Substitutions in a minibinder directed at Cmr5

The binding site on the CRISPR type III-B/RAMP module-associated protein Cmr5 posed a problem of mixed chemistry. Its helices placed nonpolar side chains beside both acidic and basic ones, while the neighboring loops exposed polar backbone. A binder had to cover this surface without leaving buried polar groups unpaired. All complexes described here were computer models, and all binding outcomes were predicted from them rather than measured.

Target sequence: MVEGLKVKTLEQERANFCLEEVKNLPKEKDKRDKYKANARRLPAFIVSNGLISTLAFYKSKEETKPVYYTLNKWLQKRGYIPRDKDALEEFVNKDFQILRLATTEILALANWLKRTVEIEIKEEKANSLGEREGQ

Starting minibinder, 92 residues: MTLKERFRRMFKNPSFRRLYRDLREIFERKLEEEGGLLVAAFQALEELQKRDGSYSQEERFGALYLIMVDSGYSEEDADLTLADIQEFLESQ

The predicted pose of the binder on its target:
């Protein structure tokens, strides 16, 4: 362990990034609800399927792509991939140790993203329907 | 005292100067292979360890911090990159 590494913590950086991403989502309710649903699934998806499969799945569908873009932006910001490169394309050729390194980080971010969408995006339709249906 | 000042003082030791030179050569090569900063830094530490495992983590991280700063990266980027790598290594 090297003591004295910078004041700002990695957790603070992850939390701030996720908050900014969610605050900057499109205002359309359907898009926000879909982003929330897919961000909530993300940590378990990574654990179950691994990094490459997760990136491929999230990149492949219009409803999951906004979450894919969040992940890609973070990997670029943190230096896991070059600033102008695509995460899926970069990682399919990386060795196991790099995949473990990136998977550990993406899982940490995904847990923060899940928490952030649960706090910041309230599904008016879901709450309203559940209460009115009495189920 | 800043991290930069602390690590710069390690240049008094000839072994640290040799470490800096060797690690810089590896890091520059890894960065040119189109890796991002963090991946290049991690790969450089891995290759150094295979060649010569005699340096402490303080020495390796200190040298790499200075190499990143000397290469034009901000002190914040160097710090956070090493913090990321340290968190990963501690989780293994």

Each mutant was compared with the parent, meaning the best design up to that point, initially the starting minibinder. All substitutions were in the binder.

Introducing F42M and F88D greatly weakened predicted binding. In the parent, F42 on helix 3 lay against target I98 and L101, and F88 on helix 5 against target R100, L101 and T104. The mutant could not be placed reliably on the target. Removing both rings and bringing a charge to this largely nonpolar patch was probably costly, although the two effects were not separated.

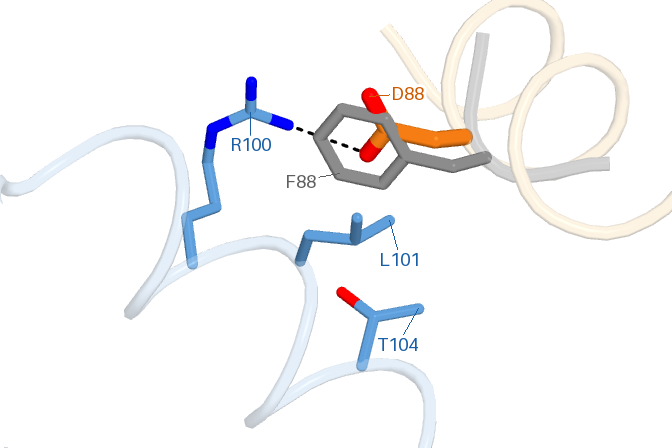
F88D, with the old side chain in gray, the new one in orange, and target R100, L101 and T104 in blue. The close-ups each come from a single predicted structure, whose polar contacts are dashed; the text counts only contacts that most of the models share.

With F88N alone, the modeled hold on the target was far looser. Asparagine still touched target L101 and T104 and hydrogen-bonded to the latter, but it lost target R100, and binder L37 lost its backbone hydrogen bond to target G79. A small polar group apparently could not replace the broad surface of the ring.

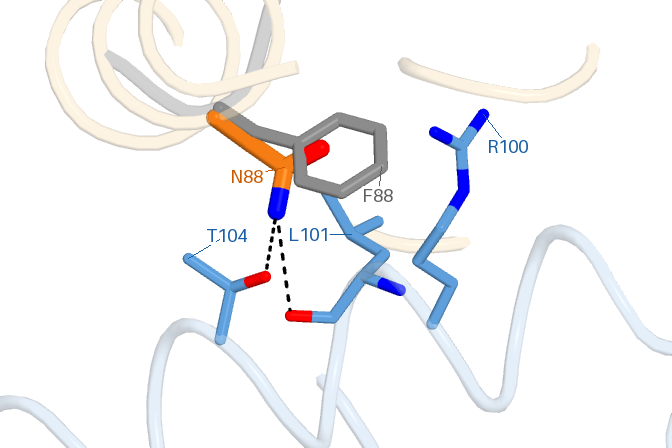
F88N beside target R100, L101 and T104.

The F42Y mutant was predicted to form the complex about as readily as the parent and was not carried forward. Tyrosine rested on target I98 and L101 as phenylalanine had, suggesting that the ring preserved the packing and the hydroxyl added little.

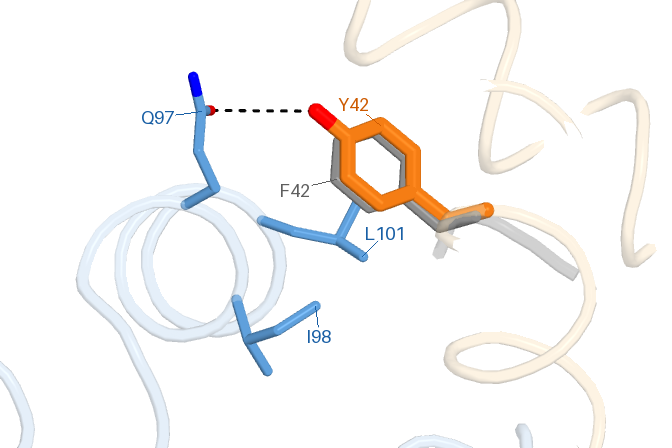
F42Y with target Q97, I98 and L101.

When G36I was introduced, predicted binding weakened sharply. G36, in the loop before helix 3, had only grazed target G79, I81 and P82, and the mutant gave no dependable bound arrangement. The bulky, branched isoleucine may have crowded the target loop or strained the binder's own turn.

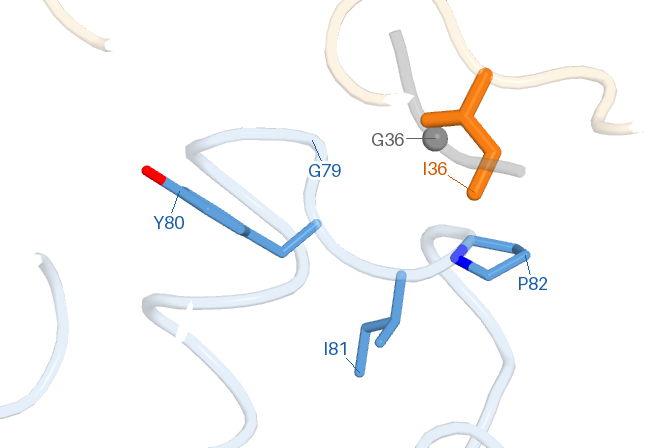
G36I near target G79, Y80, I81 and P82.

Combining E34N with V39F made the computed hold far looser. E34 on helix 2 had formed a salt bridge with target K85, while V39 on helix 3 had bonded backbone to backbone with target G79 and fitted against target Y80 and I98. The mutant's binding mode was uncertain, so crowding by the new ring could not be distinguished from loss of the charge pair.

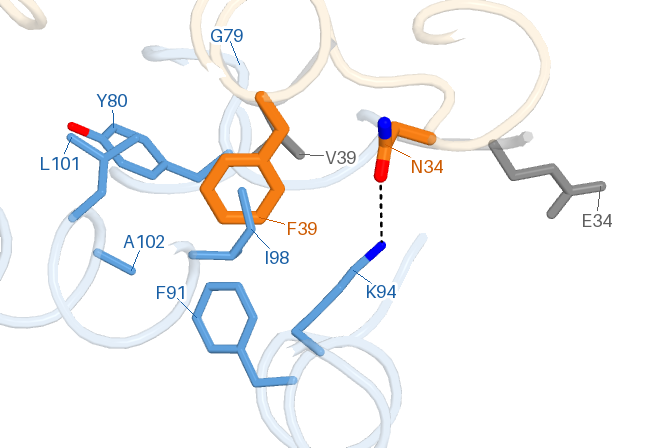
V39F and E34N with target residues including G79, Y80, K94 and I98.

With Q57I, the complex was expected to form about as readily, and the parent was retained. Both side chains reached from helix 4 to target V2, and making this contact more hydrophobic brought no evident benefit.

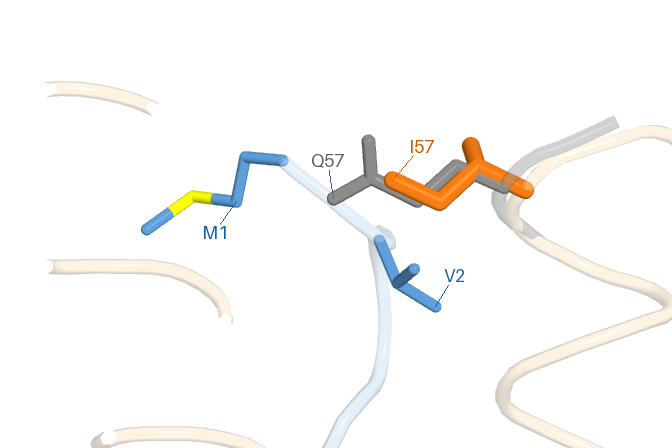
Q57I beside target M1 and V2.

Introducing Q43N weakened predicted binding. Glutamine on helix 3 had lain against target I98, whereas asparagine scarcely reached it. Since the two share an amide and differ by one methylene group, the loss probably reflected side-chain length.

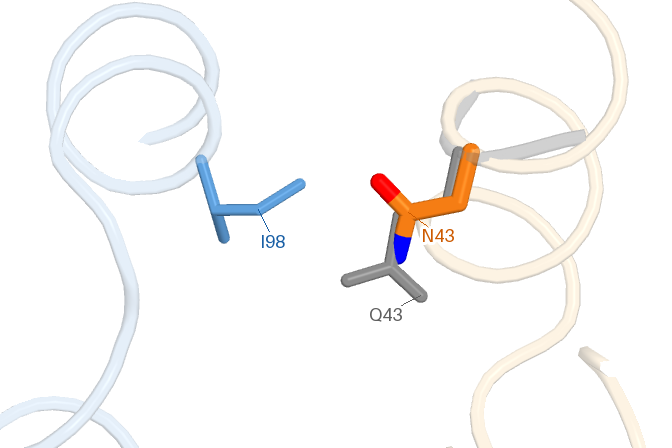
Q43N next to target I98.

The effect of L80P was a looser modeled hold. The backbone hydrogen bond from this position to target R78 survived, and binder E76 no longer sat near the like-charged target E13, so the contacts did not explain the decline. Proline, which lacks a backbone NH, may have distorted helix 5.

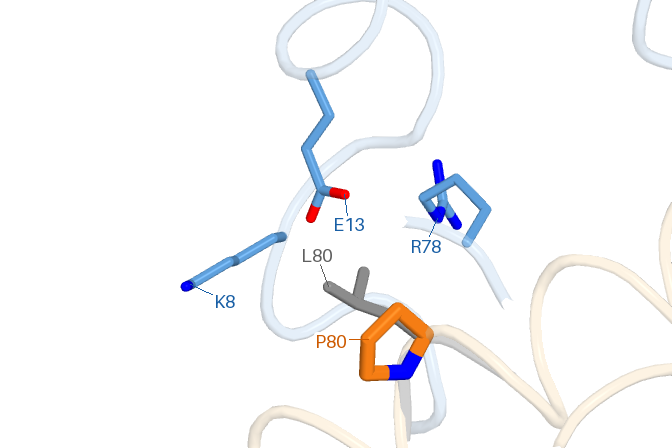
L80P with target K8, E13 and R78.

A binder carrying L38P and Q86D was predicted to form its complex less readily. On helix 3, proline kept contact with target G79 and Y80 and exchanged target L101 for R78, but binder positions 38 and 39 both lost their backbone hydrogen bonds to target G79. On helix 5, D86 still touched target M1 and L5 but lost glutamine's packing and hydrogen bond with target V2. Either disruption could have accounted for the result.

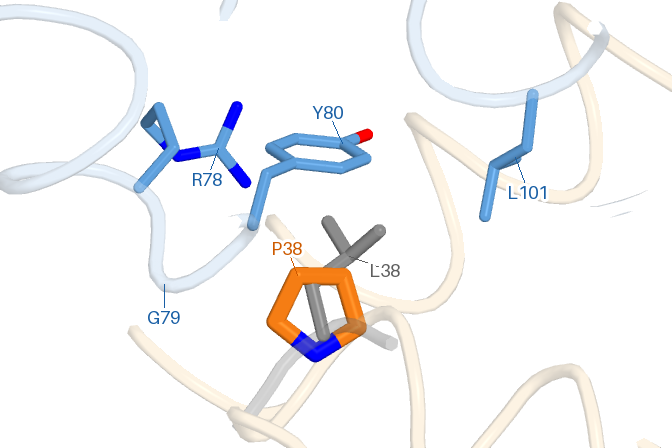
L38P near target R78, G79, Y80 and L101.

When Q43R and L80R were introduced together, predicted binding weakened. R43 kept the contact with target I98 and added a salt bridge to target D95. R80 paired with target E13, but lost the backbone hydrogen bond to target R78 and brought a positive charge close to that arginine. Repulsion and the cost of desolvating charges may have outweighed the new salt bridges.

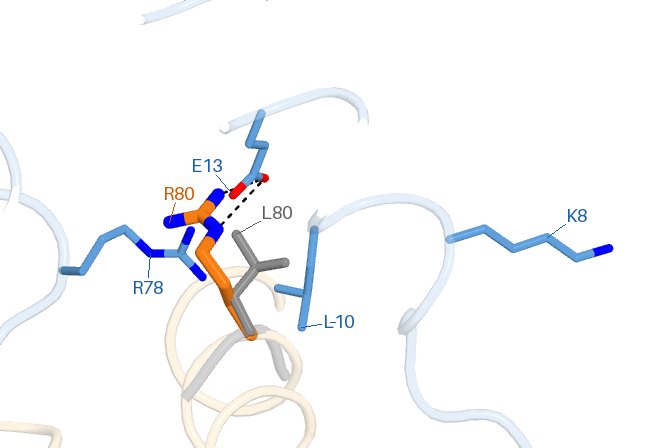
L80R among target K8, L10, E13 and R78.

R6K left the computed hold neither clearly tighter nor looser and was not adopted. Arginine on helix 1 had hydrogen-bonded to the backbone of target E3, which lysine only brushed. That bond therefore appeared to contribute little.

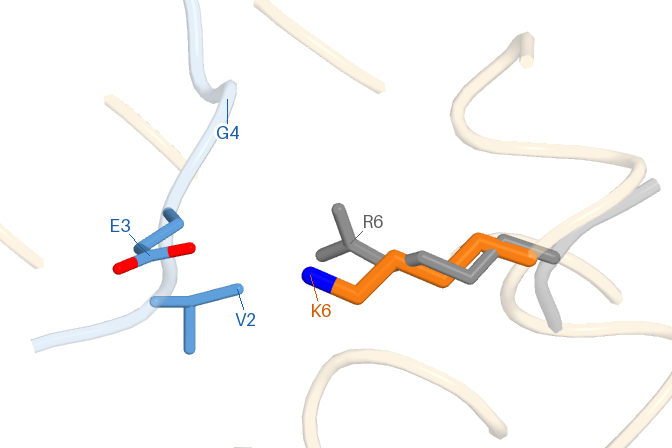
R6K beside target V2, E3 and G4.

With L38F and E46D, the complex was expected to form far less readily. L38 had bonded to the backbone of target G79 and nestled against target Y80 and L101, while E46, farther along helix 3, touched target Q97. No trustworthy placement emerged for the mutant. An oversized ring at position 38 was a plausible cause, but the shorter acid could also have contributed.

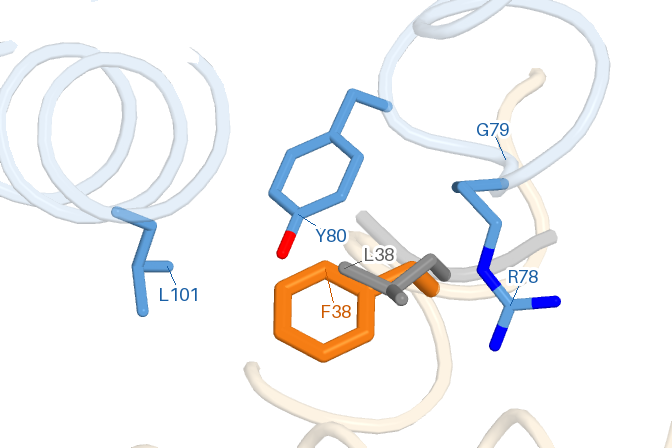
L38F with target R78, G79, Y80 and L101.

Introducing E34H and L82F left predicted binding about the same, and neither was kept. H34 replaced the salt bridge to target K85 with a hydrogen bond to target K94, and F82 on helix 5 gave up leucine's contact with target L5. Binder L3, R6 and F42 also lost their respective contacts with target G4, E3 and I98. The contacts did not show why these losses cost so little.

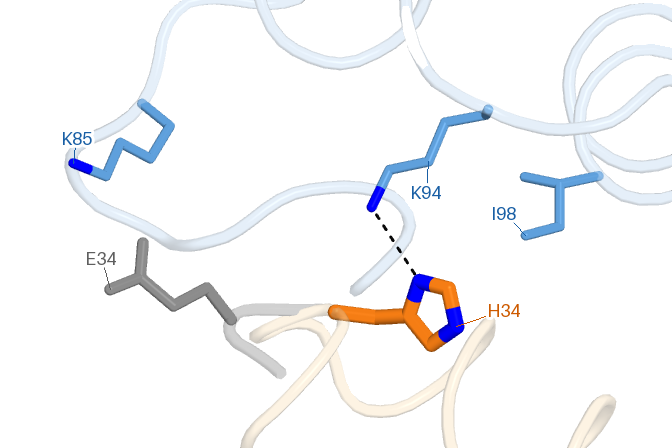
E34H near target K85, K94 and I98.

G36A gave a tighter modeled hold, and this mutant became the parent. Where glycine had only skimmed the target loop, alanine settled against target I81. Binder E90 gained contact with target M1, although binder L37 and L80 lost their backbone hydrogen bonds to target G79 and R78. Taken with G36I, this suggested room for a methyl group but not for a large branched side chain.

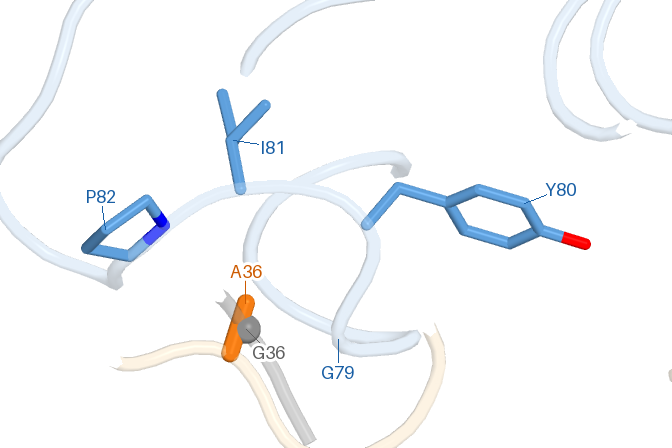
G36A near target G79, Y80, I81 and P82.

Adding F42M and F88M to this parent gave a complex predicted to form far less readily. The phenylalanines had covered target I98, R100, L101 and T104 between them, and the mutant had no well-defined position on the target. Because methionine is also nonpolar, the shape or rigidity of at least one ring probably mattered.

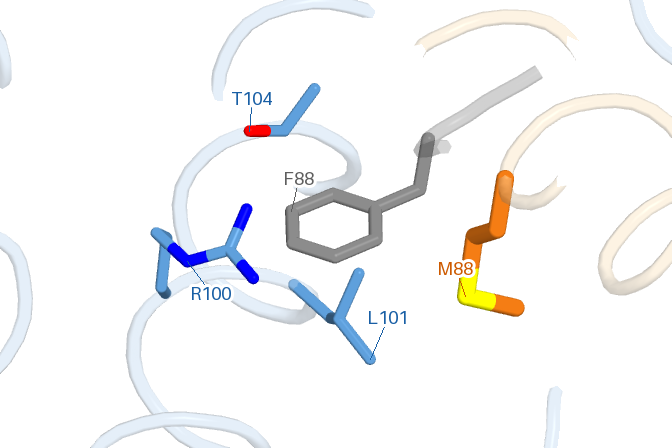
F88M beside target R100, L101 and T104.

When L38T and E76K were introduced, predicted binding improved, and both joined G36A in the parent. T38 lost target L101 but kept the backbone bond to target G79 and the packing against target G79 and Y80, and it added a hydrogen bond to the backbone of target R78. On helix 5, K76 turned a like-charge encounter with target E13 into a salt bridge. Binder A36 now reached target Y80, and binder L80 touched target E13 and regained its bond to target R78. Meanwhile, binder E46, A83 and E90 lost interactions with target Q97, V7 and M1, respectively. Both substitutions offered plausible gains, but neither was tested alone.

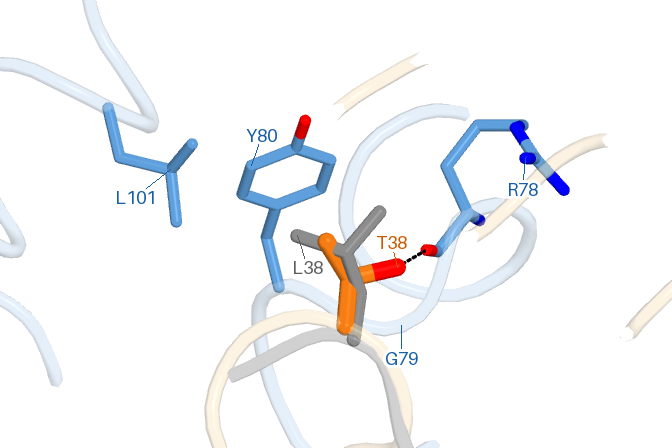
L38T with target R78, G79, Y80 and L101.

Pairing F88M with Q92K made the computed hold far looser. Methionine still touched target R100, L101 and T104, and binder E90 regained target M1, but lysine at the binder's C terminus lost glutamine's hydrogen bond to target R100. Poorer packing without the ring, the missing bond, or both may have been responsible.

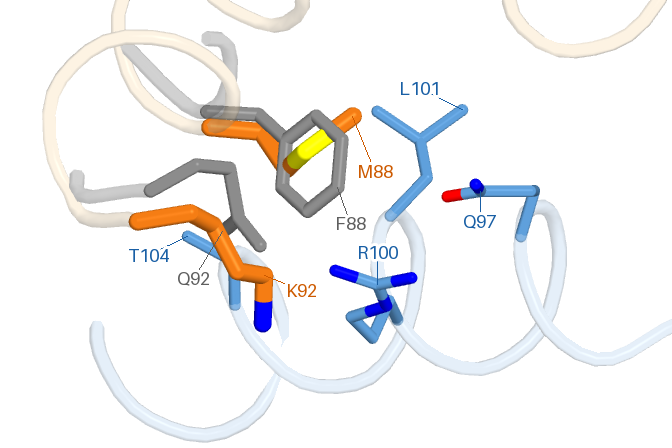
F88M and Q92K with target Q97, R100, L101 and T104.

The L3M mutant was expected to form the complex about as readily as the parent, which was retained. Methionine on helix 1 met target G4 just as leucine had, suggesting that this contact did not discriminate between the two.

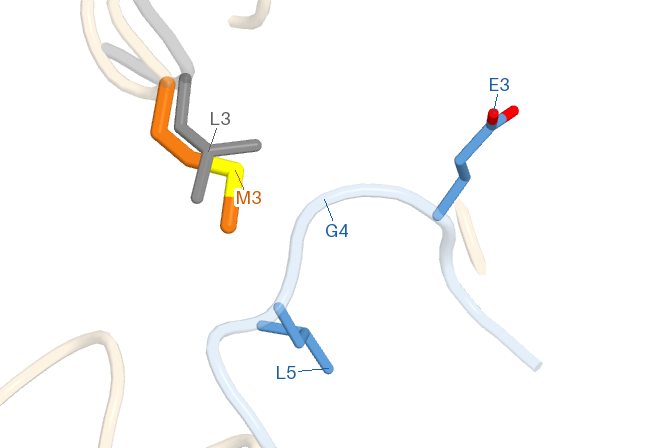
L3M beside target E3, G4 and L5.

The best design overall carried G36A, L38T and E76K. Its predicted binding was far better than that of the starting minibinder, and its interface was modeled with confidence.

Final sequence: MTLKERFRRMFKNPSFRRLYRDLREIFERKLEEEGALTVAAFQALEELQKRDGSYSQEERFGALYLIMVDSGYSEKDADLTLADIQEFLESQ

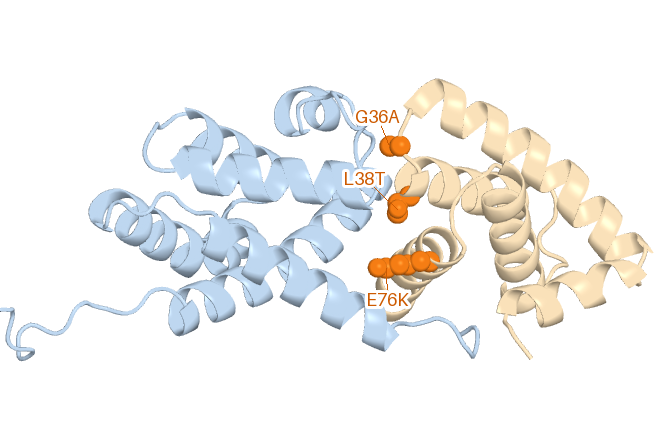
The whole final complex, with the target in pale blue, the binder in pale orange, and the side chains from G36A, L38T and E76K as orange spheres.

Taken together, the predictions favored aromatic cover for the patch around target I98, R100, L101 and T104. This meant phenylalanine at binder position 88 and phenylalanine or tyrosine at 42, supported by a side chain with the reach of glutamine at 43. At the target loop from G79 to I81, they favored compact residues, namely binder A36, T38 and V39, with the backbone of positions 37 to 39 hydrogen-bonded to target G79. Along helix 5, the best design set K76 against target E13, although the evidence for K76 and T38 was shared. It also retained salt bridges from binder D84 and E87 to target R14, which were never varied, and hydrogen bonds from binder Q86 and Q92 to target V2 and R100.

The predictions disfavored a small polar residue at binder position 88, bulk at 36, shortening at 43 and proline at 80. Evidence from paired substitutions alone also argued against methionine at 42 or 88, large rings at 38 or 39, proline at 38, and arginine at 80 beside target R78. Binder positions 3, 6, 57 and 82 tolerated the replacements tried but offered no predicted gain.